Refining a minibinder against a Mog1p/PsbP-like protein

A methionine sits on a helix of the Mog1p/PsbP-like protein from Suillineae, offering a flexible, greasy side chain right beside a charged aspartate. It marks a site that continues across hydrophobic strands and into polar loops. Here a helical minibinder of 93 residues is mutated against that site, with each step made on the running best and compared with it. All structures and outcomes are computed predictions, untested by experiment.

Target sequence: MSSRYAPMNLFGDKGMKALLPVNLINVADMQEIPNSQEIFVYRDSGANIIIDILQRVDMEDPEAAGKFHLDAIAEDNDAIEHHSVLIQRPTANELFPIVLDGRQTLKKAGSIHHLRTLFALFRIKEKNHDVVVSFNMPIDTGNGPGKDGAITAEQEQAIEPDFYRVVDSLRIVDYNLFAV

Starting binder: MSEKEKRVLRKLFKLLEEYAEENGIDIADLTFEEVLKLVVDAKNGGKGVARKYYEDAKDIPPKDIEEIAYILFLVLVLLGLNPTFRKKKKKRR

In step 1, mutating Leu74 to Ile and Pro83 to Lys appears to have no effect on predicted binding. In the binder's fourth helix, Ile74 keeps leucine's contacts with target Val41 and Ser45 and adds Arg43 and Gly46. In the fifth helix, Lys83 rests against target Asp76 and Asn77, as proline does. The starting design remains the running best.

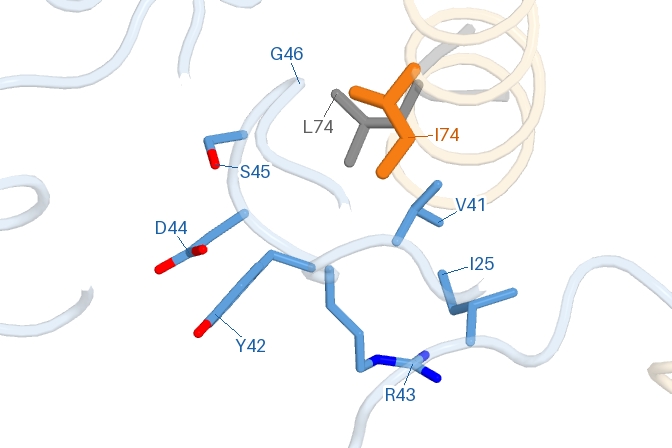
Leu74 to Ile near target Val41, Arg43, Ser45 and Gly46, with the old side chain gray, the new one orange and target residues blue. Throughout, dashed lines are the polar contacts of just the one model drawn; the description keeps to bonds found in a majority of the models.

Step 2 changes Val75 to Ala and Phe85 to Tyr, and what this does to modelled binding is weaken it. Ala75 still touches target Met30, though with less hydrophobic surface to offer. Tyr85 keeps target Ile33 and Ile39, leaves Pro34 and hydrogen bonds to Gln31. The new bond may not repay the thinner packing, but either mutation could be responsible, and both are dropped.

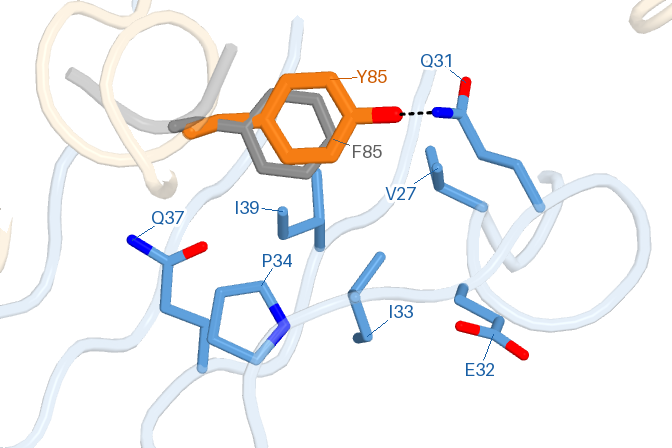
Phe85 to Tyr among target Gln31, Ile33, Pro34 and Ile39.

Step 3 is Leu72 to Ala, and the predicted call is no difference. Leu72 only grazes target Met30, and alanine has no lasting contact. Met30 meanwhile loses binder Val75 and gains binder Met1. Position 72 seems peripheral to the interface, and the running best stands.

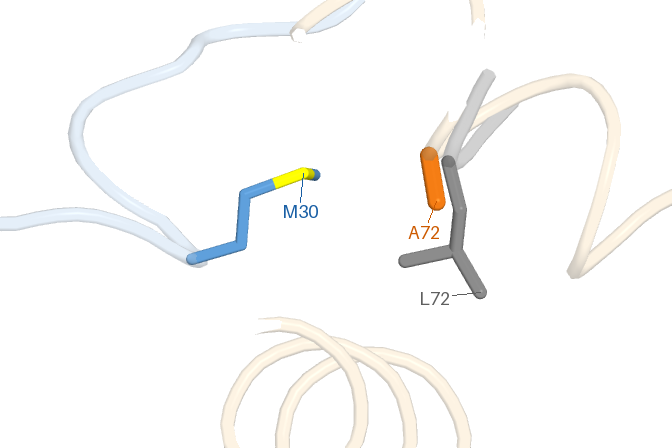
Leu72 to Ala beside target Met30.

If step 4's mutations, Leu74 to Arg and Arg92 to Lys, are made, binding is expected to be poorer. Arg74 gives up target Val41, lies along Asp44, Ser45 and Gly46, and hydrogen bonds to the backbone of Arg43 and Ser45. Position 92 has no stable partner before or after. These contacts do not clearly explain the loss, and neither mutation is kept.

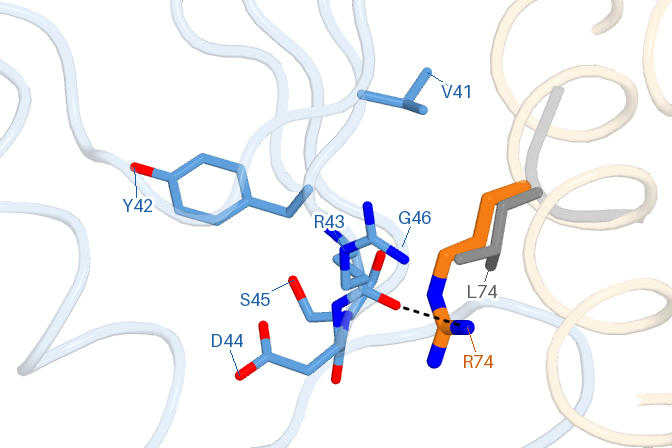
Leu74 to Arg alongside target residues Val41 through Gly46.

In step 5, predicted affinity for the variant with Leu78 to Phe and Arg93 to Lys stays about the same. Phe78 holds the target's strand residues Ile39, Val41 and Asn48, exchanging Val27 for Ile50, while position 93 stays unengaged. Binder Leu74 and Pro83 lose touch with target Val41 and Asp76, respectively. This largely hydrophobic patch seems to accept a ring without rewarding it, so the running best is unchanged.

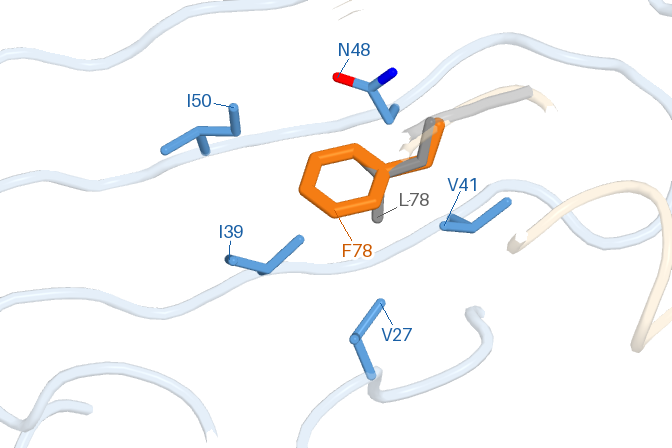
Leu78 to Phe with target Val27, Ile39, Val41, Asn48 and Ile50.

In step 6, Leu81 to Tyr appears to improve predicted binding. At the end of the fourth helix, tyrosine preserves leucine's backbone hydrogen bond to target Asn77 and its packing against Leu115 and Pro138. It also reaches Leu106 and Lys108 and hydrogen bonds to His113. A ring tipped with a hydroxyl plausibly suits a hydrophobic patch with a polar partner at its edge. This mutation comes alone, so it earns the credit, and Tyr81 joins the running best.

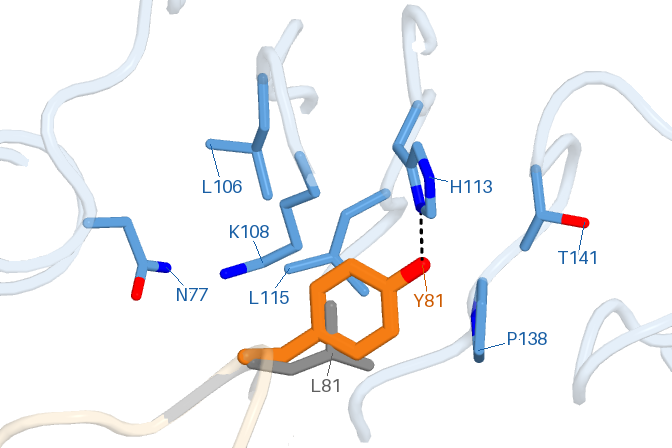
Leu81 to Tyr among target Leu106, Lys108, His113, Leu115 and Pro138.

What step 7, Leu74 to Val with Val77 to Ile, does to computed binding is leave it about as is. Position 74, which touches target Arg43 and Ser45 in the running best, shifts to Val41, Ser45 and Gly46. Ile77 keeps target Gly46 and adds Gly149. These modest hydrophobic swaps seem only to redistribute the packing, and neither is carried forward.

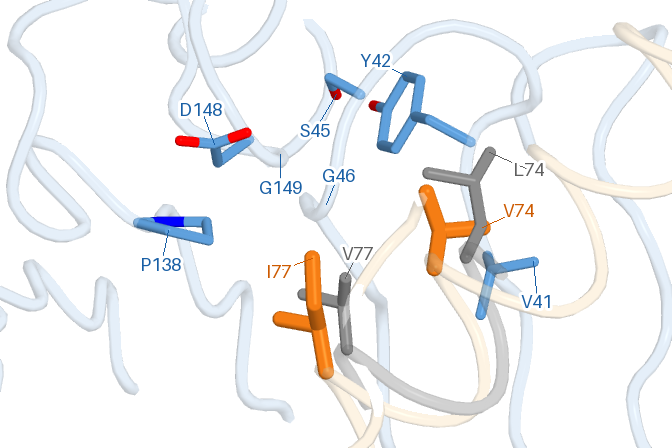
Leu74 to Val and Val77 to Ile near target Val41, Ser45, Gly46 and Gly149.

Step 8 pairs Val77 to Arg with Tyr81 to Phe, and the predicted call is far worse. Arg77 leaves target Gly46 and merely brushes His113, Thr141 and Asp148. Phe81 retains target Leu106 and Leu115 but loses Lys108, Pro138 and the hydrogen bonds to His113 and Asn77. Binder Leu78 also slips off target Val27 and Val41. The missing hydroxyl, a bulky charge without a firm partner, or both may be to blame. The pair is discarded.

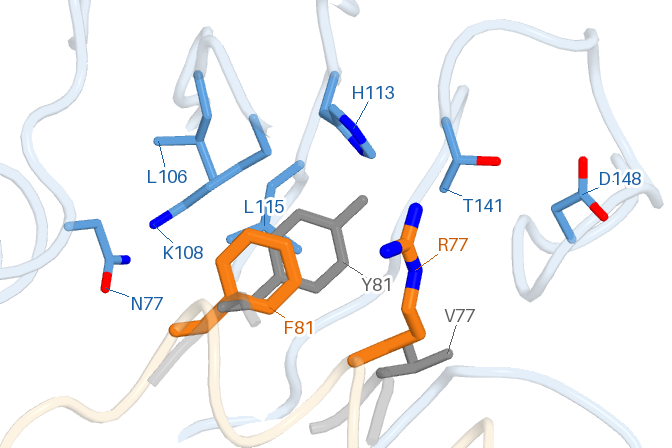
Tyr81 to Phe and Val77 to Arg near target Leu106, His113, Leu115 and Asp148.

If Arg10 to Val and Tyr81 to Trp are made, as in step 9, binding is expected to be much poorer. In the first helix, Val10 keeps target Met30 but loses arginine's packing against Asp29 and its hydrogen bond to that residue's backbone. Trp81 holds target Asn77, Leu106, Leu115 and Pro138, yet misses Lys108 and the His113 bond. Binder Ile71 also parts from Met30. Both mutations remove a polar contact, so either could matter, and neither is retained.

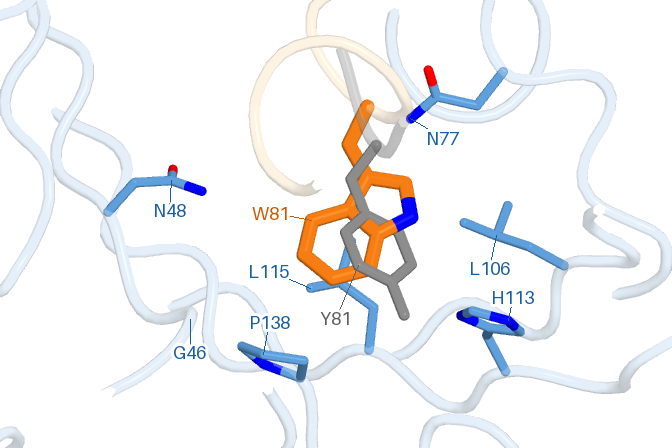
Tyr81 to Trp with target Asn77, Leu106, His113, Leu115 and Pro138.

Step 10 introduces Glu67 to Ser and Phe85 to His, and predicted affinity goes down. The short, neutral serine loses glutamate's salt bridge to target Arg43. The more polar histidine leaves target Ile39 and only skims Pro34. Lost charge pairing and lost hydrophobic packing are both plausible causes, and the running best keeps Glu67 and Phe85.

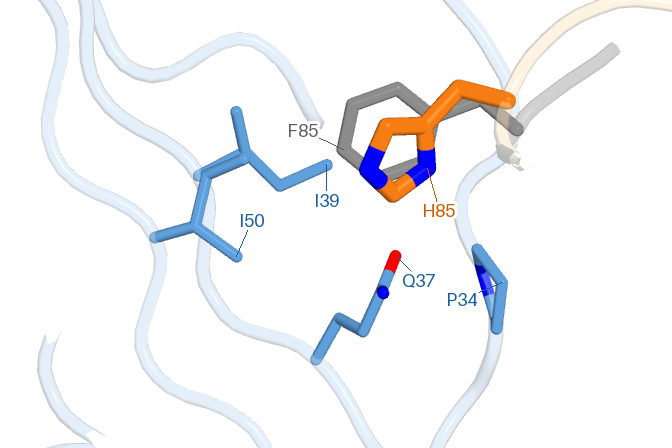
Phe85 to His near target Pro34, Gln37, Ile39 and Ile50.

In step 11, Tyr70 to Lys appears to leave modelled binding unaffected. Tyrosine leans on the target's loop residue Asp44, whereas lysine forms a salt bridge with it. Surface charges already interact well with water, which may be why pairing them brings no clear gain. Tyr70 stays.

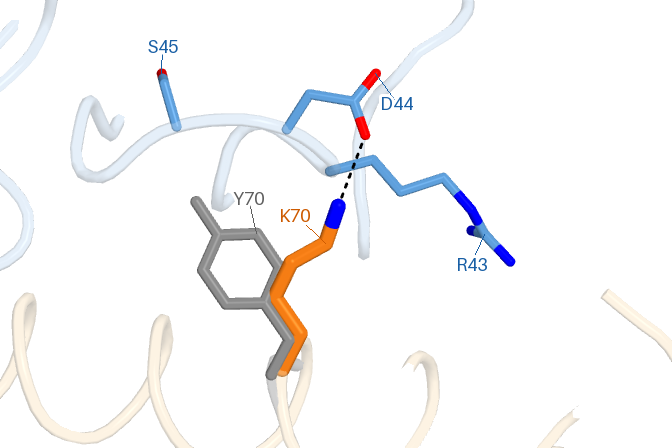
Tyr70 to Lys beside target Arg43, Asp44 and Ser45.

Step 12 changes Leu9 to Tyr and Lys87 to Val, and its effect on predicted binding is to leave it much as it is. Tyr9 rests on target Met30 just as leucine does, so the larger ring finds no new partner. Position 87 has no persistent contact in either form, while binder Tyr81 adds packing against target His113. Neither mutation is adopted.

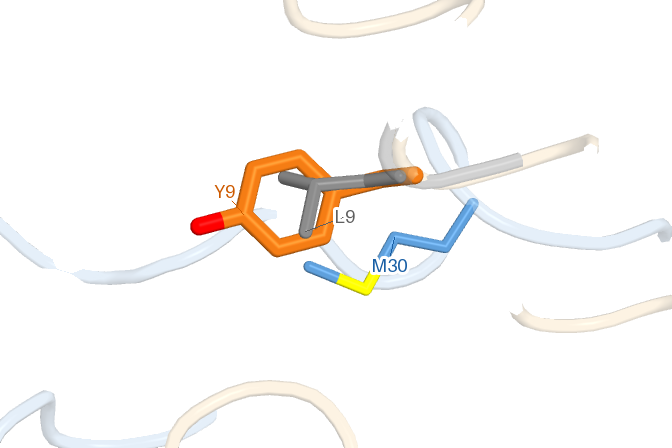
Leu9 to Tyr beside target Met30.

Step 13 combines Leu74 to Arg with Lys88 to Phe, and the predicted call is better. Arg74 again lies along the target loop and hydrogen bonds to the backbone of Arg43 and Ser45. Where Lys88 hardly reaches target Pro34, Phe88 covers Glu32, Ile33 and Pro34. Elsewhere, binder Asn82 gains a hydrogen bond to target Gln37, Pro83 meets target Ile73, and Val75 replaces Leu78 against target Val27. Binder Tyr70 and Tyr81 release target Asp44 and Lys108, respectively.

Arg74 makes the same contacts in step 4, where the design fares worse. That points toward Phe88, since aromatic rings pack well on proline and isoleucine. This remains an inference, because neither mutation is tested alone and the background now includes Tyr81. Both enter the running best.

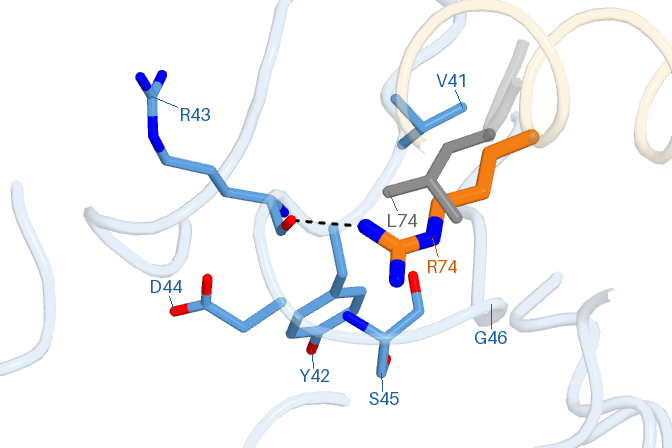
Leu74 to Arg with target Arg43, Asp44, Ser45 and Gly46.

If step 14's Arg10 to Ile and Val75 to Met are made, computed binding is likely to be poorer. Ile10 keeps target Met30 but loses Asp29, including the backbone hydrogen bond. Met75 adds target Gln31 to Val27 and Met30. Binder Leu78 regains Val27, while Tyr81 loses its backbone bond to target Asn77. The echo of step 9 suggests that Arg10 matters, although it is never changed alone. Both mutations are dropped.

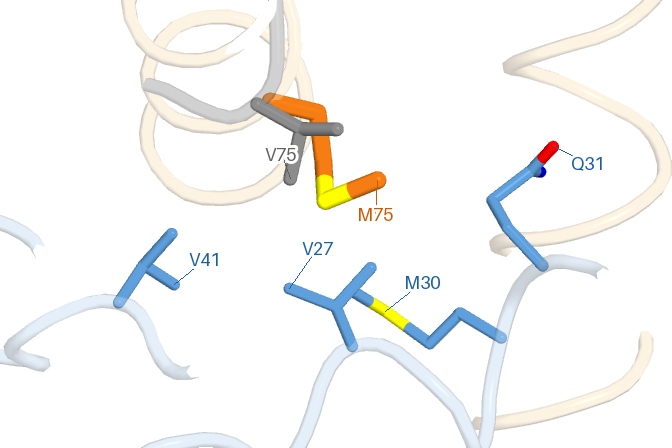
Val75 to Met among target Val27, Met30, Gln31 and Val41.

In step 15, predicted affinity for the variant with Ile71 to Val and Arg74 to Glu stays roughly level. Val71 still touches target Ile25 and Met30. Glu74 loses arginine's hydrogen bonds and sits against target Val41 and Gly46. Binder Tyr70 may compensate by meeting target Ser45 and bonding to the Gly46 backbone. A tolerated charge reversal suggests that arginine is not essential here, but the running best stays as it is.

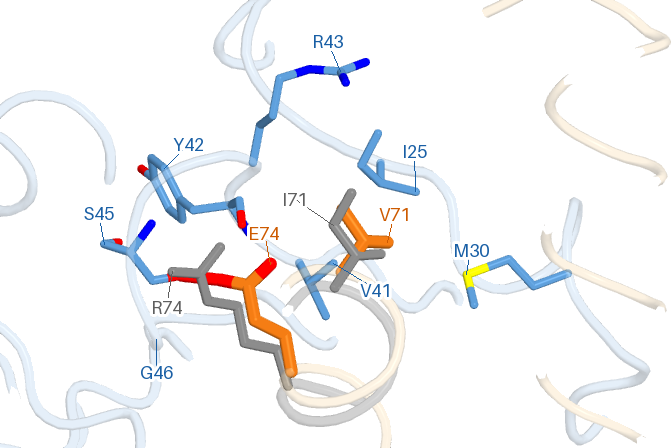
Arg74 to Glu and Ile71 to Val near target Ile25, Met30, Val41 and Gly46.

In step 16, mutating Phe13 to Thr and Lys87 to Tyr appears to improve predicted binding. Thr13 touches target Gln31 as phenylalanine does, and a small polar side chain may suit that neighbor. Tyr87 gives up the salt bridge that Lys87 makes with target Asp76 in the running best and finds no regular partner. Binder Met1 gains target Asp29, and binder Val75 gains target Val41. The contacts do not readily explain the improvement, and both mutations are kept.

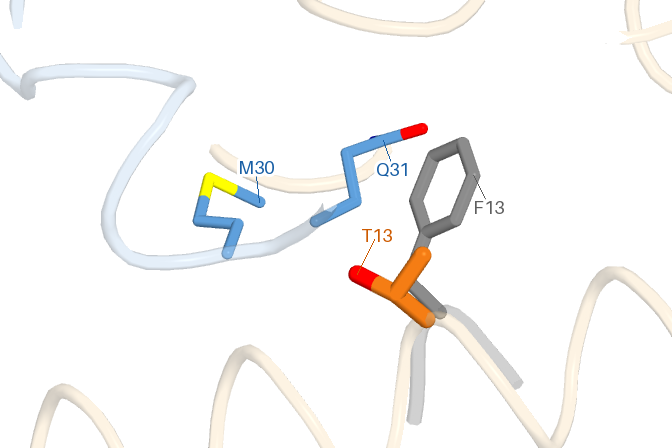
Phe13 to Thr beside target Met30 and Gln31.

The overall best design carries Phe13 to Thr, Leu74 to Arg, Leu81 to Tyr, Lys87 to Tyr and Lys88 to Phe. It is predicted to bind far better than the start, and its interface is modelled with confidence.

Final binder: MSEKEKRVLRKLTKLLEEYAEENGIDIADLTFEEVLKLVVDAKNGGKGVARKYYEDAKDIPPKDIEEIAYILFRVLVLLGYNPTFRYFKKKRR

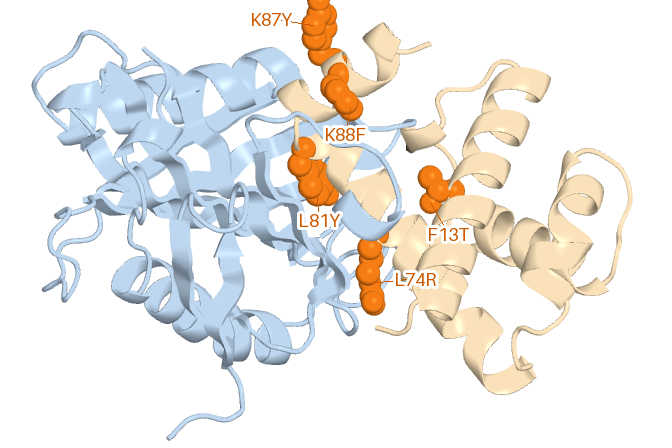
The final complex, with the target pale blue, the binder pale orange and side chains that differ from the start shown as orange spheres.

Against this target, the predictions most clearly favor tyrosine at binder position 81, with its ring on target Leu106, Leu115 and Pro138 and a hydrogen bond to His113. The modelled interface also rests on hydrophobic side chains at binder positions 9, 71 and 75 around target Met30, and on leucine or phenylalanine at 78 over the strands. On the less direct evidence of paired mutations, the predictions favor phenylalanines at binder positions 85 and 88 near target Ile33 and Pro34, arginine at 10 for the backbone of target Asp29, and glutamate at 67 for target Arg43. Binder Thr13 and Tyr87 are favored together, for unclear reasons, while positions 70, 72 and 74 allow more variety.

The predictions disfavor designs that replace the binder's Tyr81 with another aromatic, trade Arg10 for a branched hydrophobic residue, put arginine at 77, shorten Glu67 to serine, make the ring at 85 more polar, or change Val75 to alanine or methionine. Each of these is seen only alongside another mutation, so treat them as cautions rather than rules.